# Reshaping a Minibinder Against a Plasmid Stabilization Protein, One Substitution at a Time

The target is a plasmid stabilization protein from the Microgenomates group, and the binder is a minibinder of 68 residues.

Target sequence: MAYKIAYHRRVDKFFAHATQKERERIIKHIETIAQNPFTSYTNLSVLTGTLNGFRLRVGNIRVVYELDTKNQIIYVAKINHRGSIYTR

Starting design: QLSPAYLARLKRLVWRAFVEVDSDRAADRVRRAFIRIVREAERDGLSLDEAVRRLERTLRRIVREANQ

Here is the predicted structure of the unmutated complex.
Amino acid sequence: MAYKIAYHRRVDKFFAHATQKERERIIKHIETIAQNPFTSYTNLSVLTGTLNGFRLRVGNIRVVYELDTKNQIIYVAKINHRGSIYTR
Amino acid sequence: QLSPAYLARLKRLVWRAFVEVDSDRAADRVRRAFIRIVREAERDGLSLDEAVRRLERTLRRIVREANQ
């Protein structure tokens, strides 16, 4: 059974300023994980010291999320560019 | 040996710090801070309150420095 996906309000702000192509790419990766959240993925790592925290890499973008295994939800807490936005 | 409840409290702090940092270097510092506090807590028999205080202090510093 696929996990449901919930986005924190700060993620909605990120998506509002992202291009449609960038948004679709990120969402597609998250949806793939939701179908099989315990499968090993090359671009996915566990956040040591958390209960169920993960970091997903999509190109230069980082997605930080947490699994709620009881309710089968992926909570996407943050999305940002790698190492902040430097010029230039 | 730290109880599951003890560890769960520390892990919530670590999770919040991971959400607040944007770089791999800062995330690695957060990870190391968790490992260190667990070792100190086991070695010195720290109460949960003292472990939380130490970990929060360290995590707050890491987040502050990462946001420089």
């Amino acid at each position: 059974m696929a996990y449901k996906i919930a986005y924190h309000r700060r993620v909605d702000k990120f998506f509002a300023h992202a291009t449609q192509k960038e948004r679709e790419r990120i969402i597609k990766h998250i949806e793939t994980i939701a179908q099989n959240p315990f499968t090993s993925y090359t671009n996915l790592s566990v956040l040591t010291g958390t209960l169920n925290g993960f970091r997903l890499r999509v190109g230069n973008i980082r997605v930080v999320y947490e699994l709620d295994t009881k309710n089968q939800i992926i909570y996407v807490a943050k999305i940002n560019h790698r190492g902040s936005i430097y010029t230039r | 040996q730290l109880s599951p409840a003890y560890l769960a409290r520390l892990k919530r702090l670590v999770w919040r710090a991971f959400v607040e940092v944007d770089s791999d270097r800062a995330a690695d510092r957060v990870r190391r801070a968790f490992i260190r506090i667990v070792r100190e807590a086991e070695r010195d028999g720290l109460s949960l309150d003292e472990a939380v205080r130490r970990l929060e202090r360290t995590l707050r510093r890491i987040v502050r420095e990462a946001n420089q």

The structures described here, and every gain or loss in binding, came from computation and not from an experiment.

## Step 1: Trp15Asn

The starting design served as the first template. Its Trp15, in the binder's first helix, lay against a broad patch of the target: Thr50, Gly53, Val64, Tyr65, Glu66 and Ala77. The substitution put asparagine, a small polar residue, in its place.

Predicted affinity was much lower, and the template stayed as it was. The model did not settle on a reliable placement for this variant, so its contacts could not be compared one by one. A likely reason is that asparagine is too small and too polar to cover the surface that the large aromatic ring had covered.

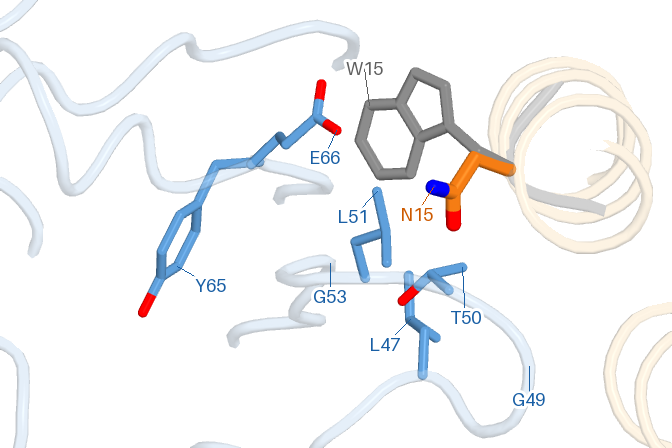
Close-up of Trp15Asn laid onto the starting design's pose, with the old side chain in gray, the new one in orange and target residues including Thr50, Gly53, Tyr65 and Glu66 in blue. In every panel, a dashed line is a polar contact in that particular model; some don't hold up in repeat predictions, and the text doesn't count them.

## Step 2: Val19Ile

Val19 sat near the end of the first helix. Its backbone hydrogen-bonded to the target's Lys78, and its side chain packed against the same residue. Isoleucine is also greasy and branched, but one carbon larger.

The model gave the variant a lower predicted affinity, so valine was kept. The backbone hydrogen bond to Lys78 survived, while the side-chain packing on that residue was no longer seen. The extra carbon may have fitted poorly in a spot that suited valine.

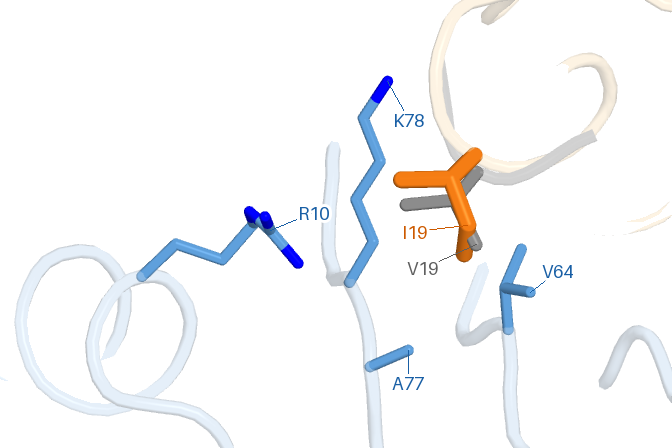
Close-up of Val19Ile, with the target's Arg10, Val64, Ala77 and Lys78.

## Step 3: Arg12Tyr

Arg12, in the first helix, formed a salt bridge with the target's Glu66. Tyrosine offered an aromatic ring and a hydroxyl group instead of a positive charge.

Predicted affinity was again lower, and Arg12 remained in the template. Tyr12 made no lasting contact with the target. The simplest inference is that tyrosine, being uncharged, could not replace the attraction between arginine and the acidic Glu66.

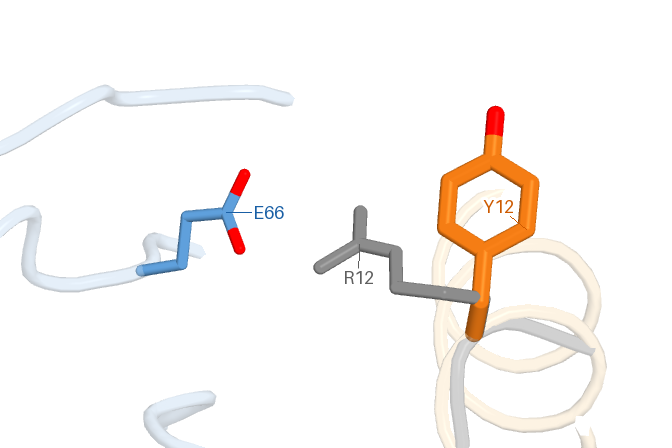
Close-up of Arg12Tyr, with the target's Glu66.

## Step 4: Ala27Glu

Ala27, in the binder's second helix, made only slight contact with the target's Arg55. The substitution replaced its small, neutral side chain with a longer, negatively charged one.

This variant had a much higher predicted affinity and became the new template. Glu27 packed against Arg55 and Arg62 and formed salt bridges with both. An acid facing two basic residues is a natural match, which probably accounts for much of the gain.

Other contacts moved too. The backbones of Phe18 and Val21 now hydrogen-bonded to Arg62, and that of Glu20 to Lys78, while Asp22 lost its salt bridge with Lys78 and its hydrogen bond to Asn80.

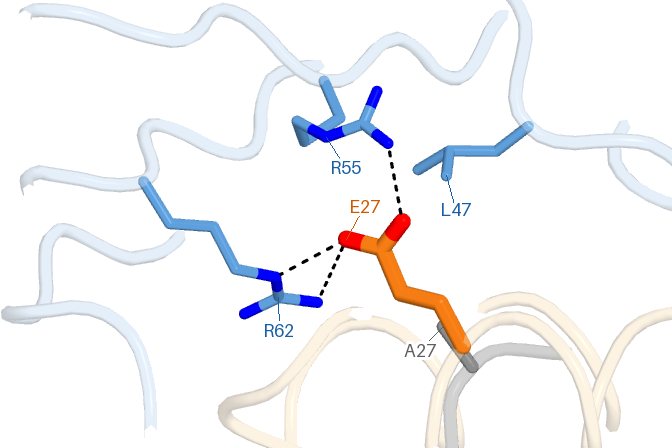
Close-up of Ala27Glu, with the target's Leu47, Arg55 and Arg62.

## Step 5: Lys11Leu

With Glu27 in place, attention moved to Lys11 in the first helix, which packed against Gly49 and Thr50 in a target loop. Leucine is shorter than lysine and carries no charge.

Predicted affinity was much lower, and the template kept its lysine. No dependable placement emerged for the variant, so the lost contacts cannot be itemized. Leucine's shorter reach may have mattered, but the contacts alone do not explain so large a drop.

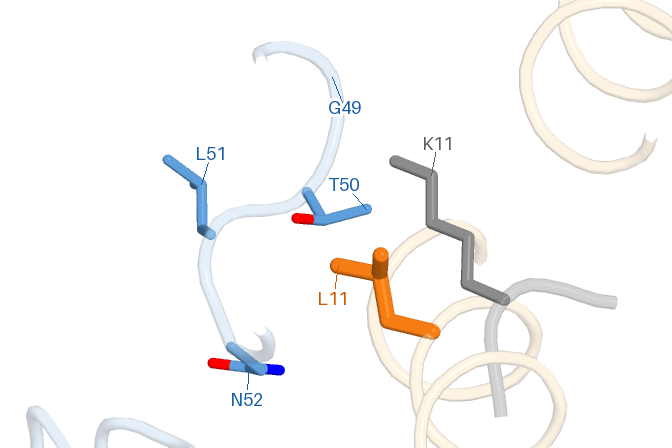
Close-up of Lys11Leu, with the target's Gly49, Thr50, Leu51 and Asn52.

## Step 6: Val21Trp

Val21 lay in the loop joining the binder's two helices, where its backbone hydrogen-bonded to the target's Arg62. Tryptophan would change the side chain rather than the backbone, but it is far bulkier.

The result was a much lower predicted affinity, and valine stayed. Trp21 held no steady contact with the target. The backbone hydrogen bonds from Phe18 to Arg62 and from Glu20 to Lys78 disappeared as well, along with Val19's packing on Lys78, although Arg12 regained its salt bridge with Glu66. The large side chain probably did not fit here without disturbing its neighbors.

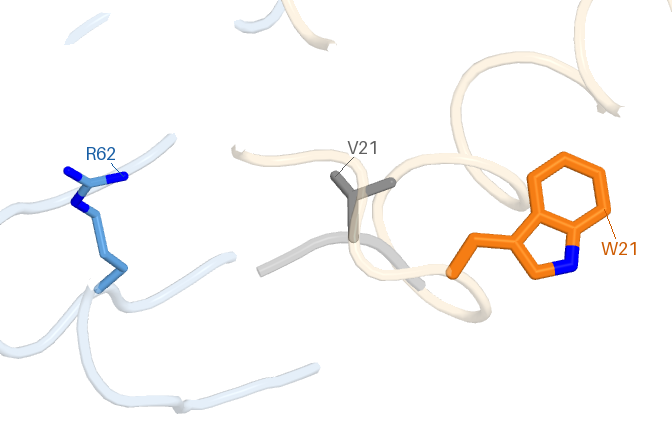
Close-up of Val21Trp, with the target's Arg62.

## Step 7: Arg25Ile

Arg25, near the start of the second helix, had no steady contact with the target. Isoleucine exchanged its long, charged side chain for a compact, greasy one.

Predicted affinity was essentially unchanged, so the template was not replaced. Ile25 only grazed the target's Ile85 and Tyr86, and the salt bridge between Arg12 and Glu66 reappeared. With so little contact at position 25 before or after, a small effect is unsurprising.

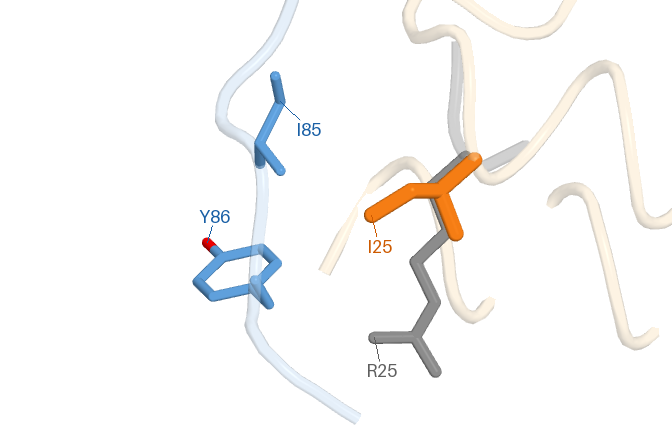
Close-up of Arg25Ile, with the target's Ile85 and Tyr86.

## Step 8: Asp22Glu

Asp22, in the loop between the helices, was held to the target's Gly83 by a hydrogen bond between the two backbones. Glutamate kept the negative charge on a side chain one carbon longer.

The model saw no real difference in predicted affinity, and aspartate was retained. Glu22 did pick up new contacts, packing on Lys78 and Asn80 and forming a salt bridge with Lys78, but the backbone hydrogen bond to Gly83 was no longer seen. The gain and the loss may have roughly offset each other.

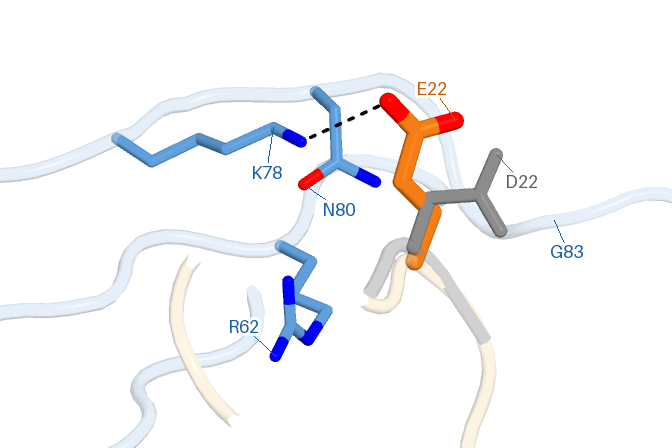
Close-up of Asp22Glu, with the target's Arg62, Lys78, Asn80 and Gly83.

## Step 9: Glu27Met

This step returned to position 27, where Glu27 packed on Arg55 and Arg62 and formed salt bridges with both. Methionine is similar in length but uncharged.

Predicted affinity fell, and glutamate was kept. Met27 still packed on Arg55, but both salt bridges were gone, as was the contact with Arg62. Because much of the length was preserved, the missing charge is the likelier problem. Some caution is needed, since backbone hydrogen bonds nearby were also rearranged.

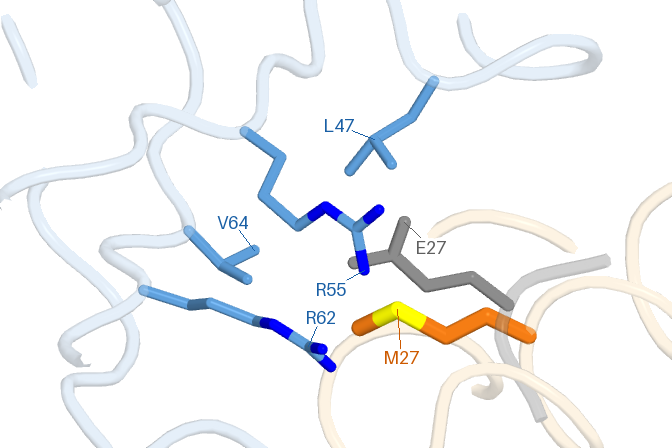
Close-up of Glu27Met, with the target's Leu47, Arg55, Arg62 and Val64.

## Step 10: Glu20Asp

Glu20, at the end of the first helix, met the target through a backbone hydrogen bond to Lys78. Aspartate carries the same charge on a side chain one carbon shorter.

Predicted affinity held about level, leaving the template as it was. Asp20 made only slight contact with Lys78, without the backbone hydrogen bond. Losing that bond had no visible cost here, which suggests that it contributed little.

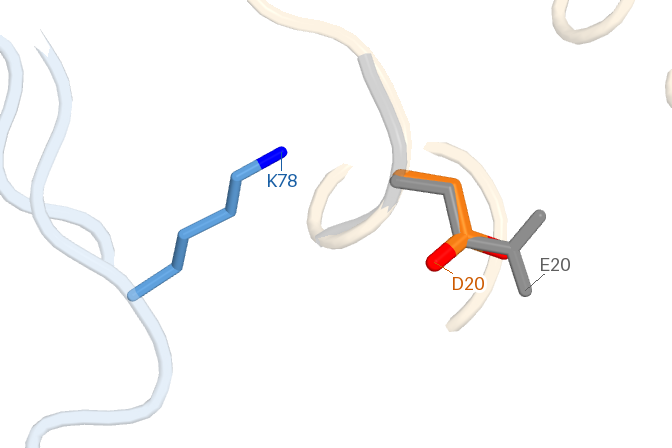
Close-up of Glu20Asp, with the target's Lys78.

## Step 11: Trp15Lys

Trp15 still covered Thr50, Gly53, Val64, Tyr65, Glu66 and Ala77. Lysine is long enough to reach outward and brings a positive charge, with the acidic Glu66 close by.

Even so, predicted affinity was much lower, and tryptophan stayed in the template. As with asparagine, the model found no reliable placement. A flexible, charged chain is probably a poor stand-in for a broad aromatic ring on this patch, whatever attraction Glu66 might offer.

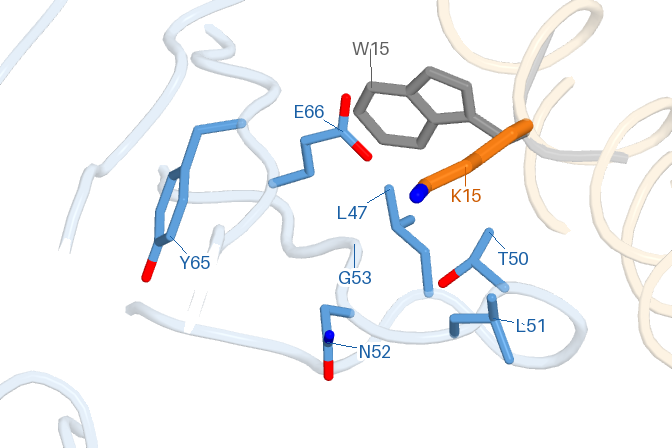
Close-up of Trp15Lys laid onto the earlier design's pose, with target residues including Thr50, Gly53, Tyr65 and Glu66.

## Step 12: Phe34Leu

Phe34, in the second helix, packed against the target's Gly49. Leucine remained greasy but gave up the aromatic ring.

Predicted affinity dropped sharply, so phenylalanine was kept. Leu34 still packed on Gly49, which means the direct contact does not account for the loss. Farther away, the backbone hydrogen bonds from Phe18 and Val21 to Arg62 and from Glu20 to Lys78 were missing, while Arg12 regained its salt bridge with Glu66. The smaller side chain may have supported the interface less well.

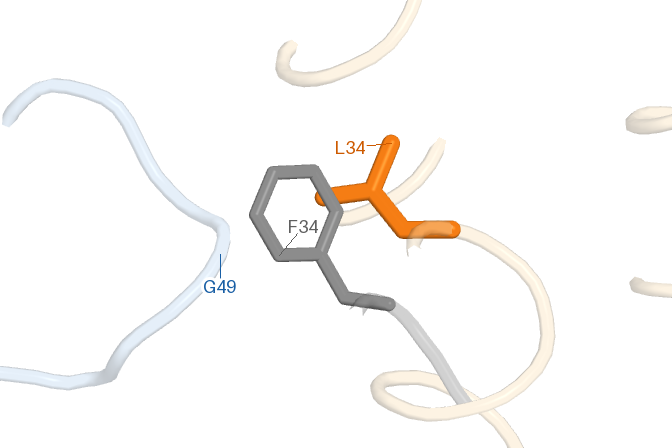
Close-up of Phe34Leu, with the target's Gly49.

## Step 13: Trp15Leu

A third replacement was tried for Trp15, again starting from its wide contact with Thr50, Gly53, Val64, Tyr65, Glu66 and Ala77. Leucine, unlike asparagine and lysine, is greasy.

Predicted affinity was much lower once more, and the template did not change. This variant also lacked a trustworthy placement. Since a greasy replacement fared no better than the polar and charged ones, greasiness alone seems not to be enough, and tryptophan's size and aromatic ring probably matter.

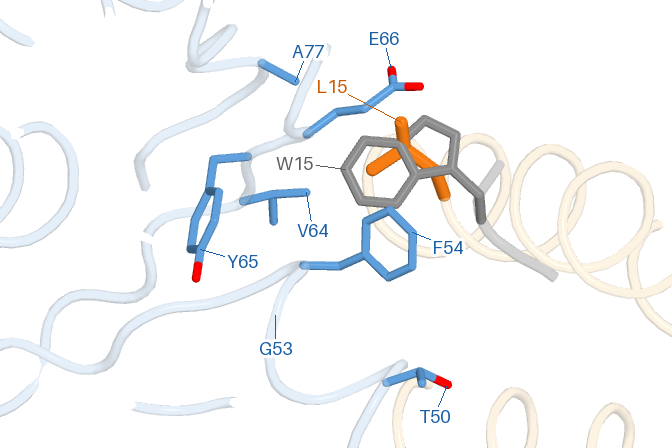
Close-up of Trp15Leu, with target residues including Thr50, Gly53, Val64, Tyr65 and Ala77.

## Step 14: Arg25Tyr

Arg25 still had no steady partner on the target. Tyrosine introduced a large aromatic side chain with a hydroxyl group.

Predicted affinity barely moved, and arginine remained. Tyr25 found no lasting contact either, although the salt bridge between Arg12 and Glu66 was seen again. The new ring apparently had little to work with at this position.

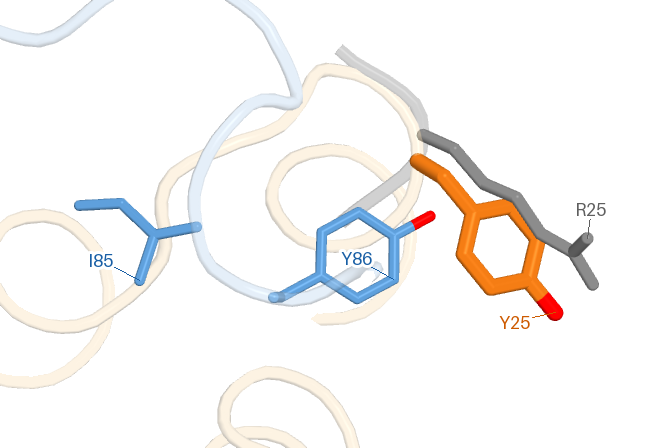
Close-up of Arg25Tyr, with the target's Ile85 and Tyr86.

## Step 15: Glu27Ile

Position 27 was tested again, with Glu27 still packed on, and bridged to, Arg55 and Arg62. Isoleucine is uncharged like methionine, but shorter and branched.

This time predicted affinity was much lower, and glutamate held its place. Ile27 packed on Arg55 alone, without salt bridges. Asp22 regained its salt bridge with Lys78 and its hydrogen bond to Asn80, yet the backbone hydrogen bonds from Phe18, Glu20 and Val21 were lost. As with methionine, the loss of negative charge beside two arginines is the likeliest cause.

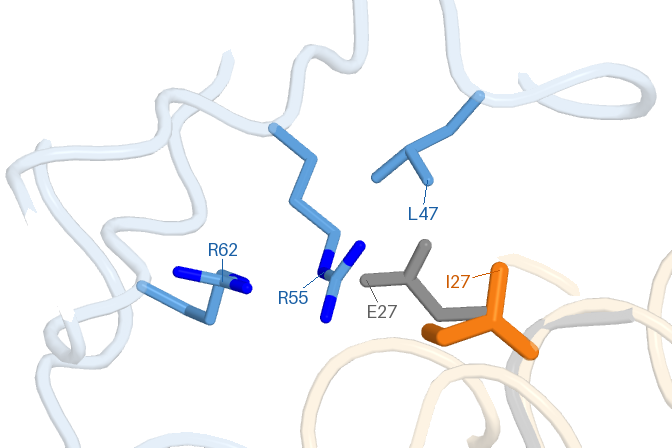
Close-up of Glu27Ile, with the target's Leu47, Arg55 and Arg62.

## Step 16: Arg25Val

Arg25, still without a steady target contact, was replaced by valine, a small greasy residue.

Predicted affinity was again about the same, and the template was left alone. Val25 made no steady contact, and the backbone hydrogen bond from Glu20 to Lys78 was lost without any clear penalty. The side chain at position 25 seems to lie largely outside the working interface.

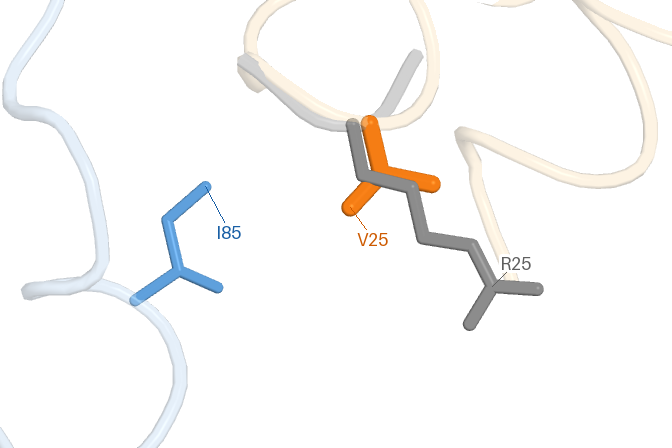
Close-up of Arg25Val, with the target's Ile85.

## Step 17: Val14Met

Val14, in the first helix, packed against the target's Gly49. Methionine is also greasy, but longer and more flexible.

Predicted affinity was much lower, and valine was retained. Met14 actually touched more of the target, packing on both Gly49 and Thr50, but the whole binder shifted. Lys11 and Phe18 lost their packing on Thr50, and Trp15 lost its contact with Ala77. The longer side chain probably needed more room than this close contact allowed.

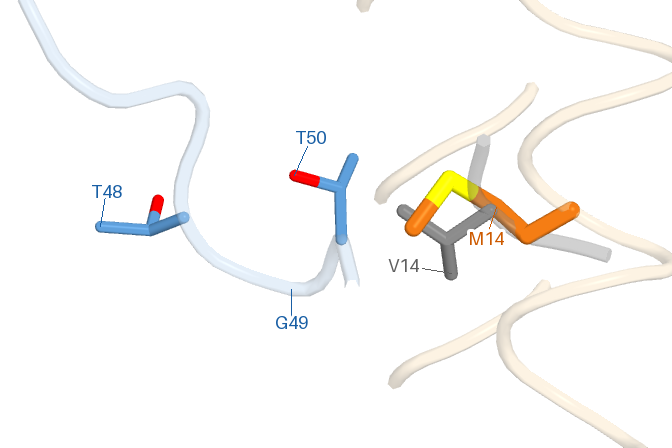
Close-up of Val14Met, with the target's Thr48, Gly49 and Thr50.

## Step 18: Phe18Tyr

Phe18, in the first helix, packed on the target's Leu47 and Thr50, while its backbone hydrogen-bonded to Arg62. Tyrosine kept the aromatic ring and added a hydroxyl group.

Predicted affinity was higher, and the variant became the new template. Tyr18 kept the earlier contacts, also packed on Thr48, and used its side chain to hydrogen-bond to the backbone of Thr48. Glu27 gained packing on Leu47. The added hydroxyl, which can form a hydrogen bond where phenylalanine cannot, is the probable source of the improvement.

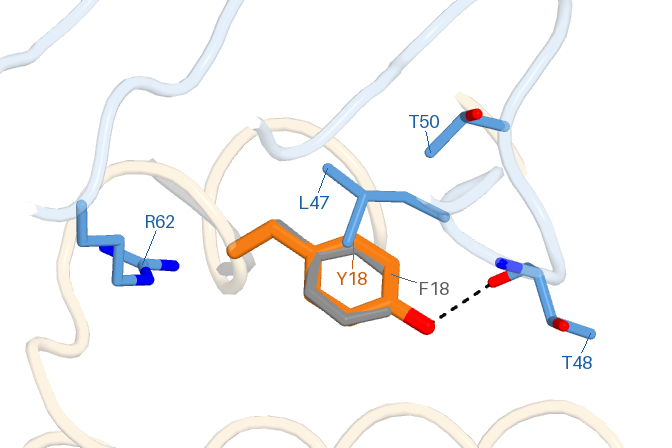
Close-up of Phe18Tyr, with the target's Leu47, Thr48, Thr50 and Arg62.

## Step 19: Glu20Asp

The exchange at position 20 was repeated in the new template, where Glu20 made only slight contact with the target's Lys78. As before, aspartate shortened the side chain and preserved its charge.

Predicted affinity was essentially the same, so glutamate stayed. Asp20 also touched Lys78 only lightly. Trp15 gained a hydrogen bond to Glu66, while Glu27 lost its packing on Leu47. Either acid appears acceptable here, just as in the earlier template.

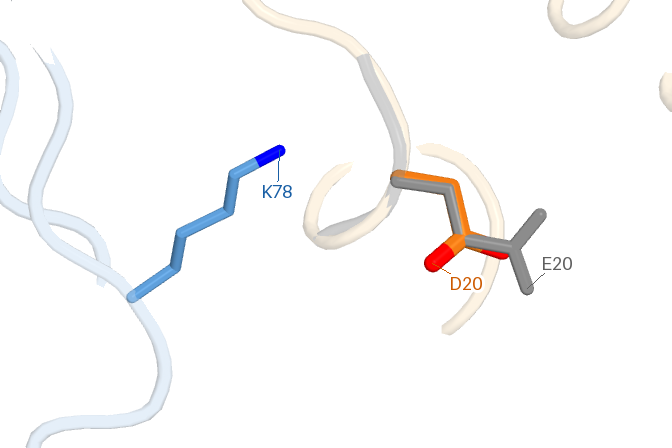
Close-up of Glu20Asp, with the target's Lys78.

## The final design

The best design overall was the template from step 18, which carried two substitutions, Ala27Glu and Phe18Tyr. Its predicted affinity was much higher than that of the starting design.

Final design: QLSPAYLARLKRLVWRAYVEVDSDRAEDRVRRAFIRIVREAERDGLSLDEAVRRLERTLRRIVREANQ

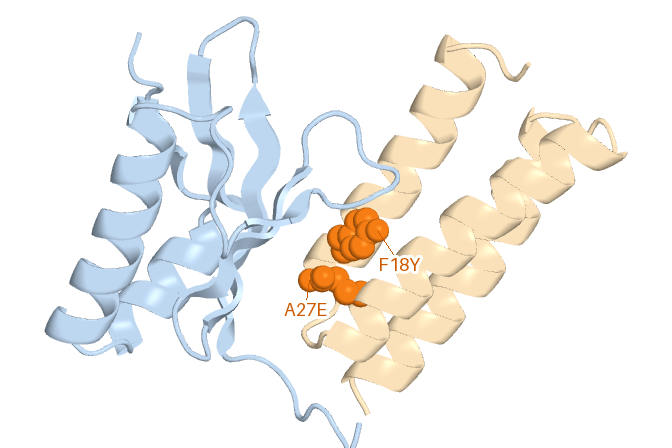
The whole final complex, with the target in pale blue, the binder in pale orange, and the side chains that differ from the start, Tyr18 and Glu27, as orange spheres.

## What this target wants from a binder

The predictions favor a greasy, aromatic center with well-placed charges around it. Trp15 anchors that center against Thr50, Gly53, Val64, Tyr65, Glu66 and Ala77 of the target. Polar, charged and greasy replacements all failed to hold predicted affinity, so a large aromatic side chain is the safest choice there. Position 18 also suits an aromatic residue, preferably tyrosine, whose hydroxyl can reach the backbone of Thr48.

Around Arg55 and Arg62, the target favors a negative charge. Glutamate at position 27 did better in the predictions than alanine, methionine or isoleucine. In the other direction, Arg12 suits the acidic Glu66, though tyrosine was the only alternative tried and the salt bridge came and went between models.

Near Gly49, size matters. The predictions favor valine at position 14 and phenylalanine at position 34, while Lys11 is best kept, for reasons the contacts leave unclear. Valine is also preferred at position 19, beside Lys78, and in the loop at position 21, where tryptophan was costly.

Some positions are forgiving. Glutamate and aspartate were about equal at positions 20 and 22, and position 25 accepted arginine, isoleucine, tyrosine or valine with little change. What to avoid is shrinking the aromatic anchors, putting uncharged residues opposite the two arginines, and forcing bulk into tight spots. Counting contacts can also mislead: Met14 gained one and Leu34 kept its own, yet both variants had much lower predicted affinity.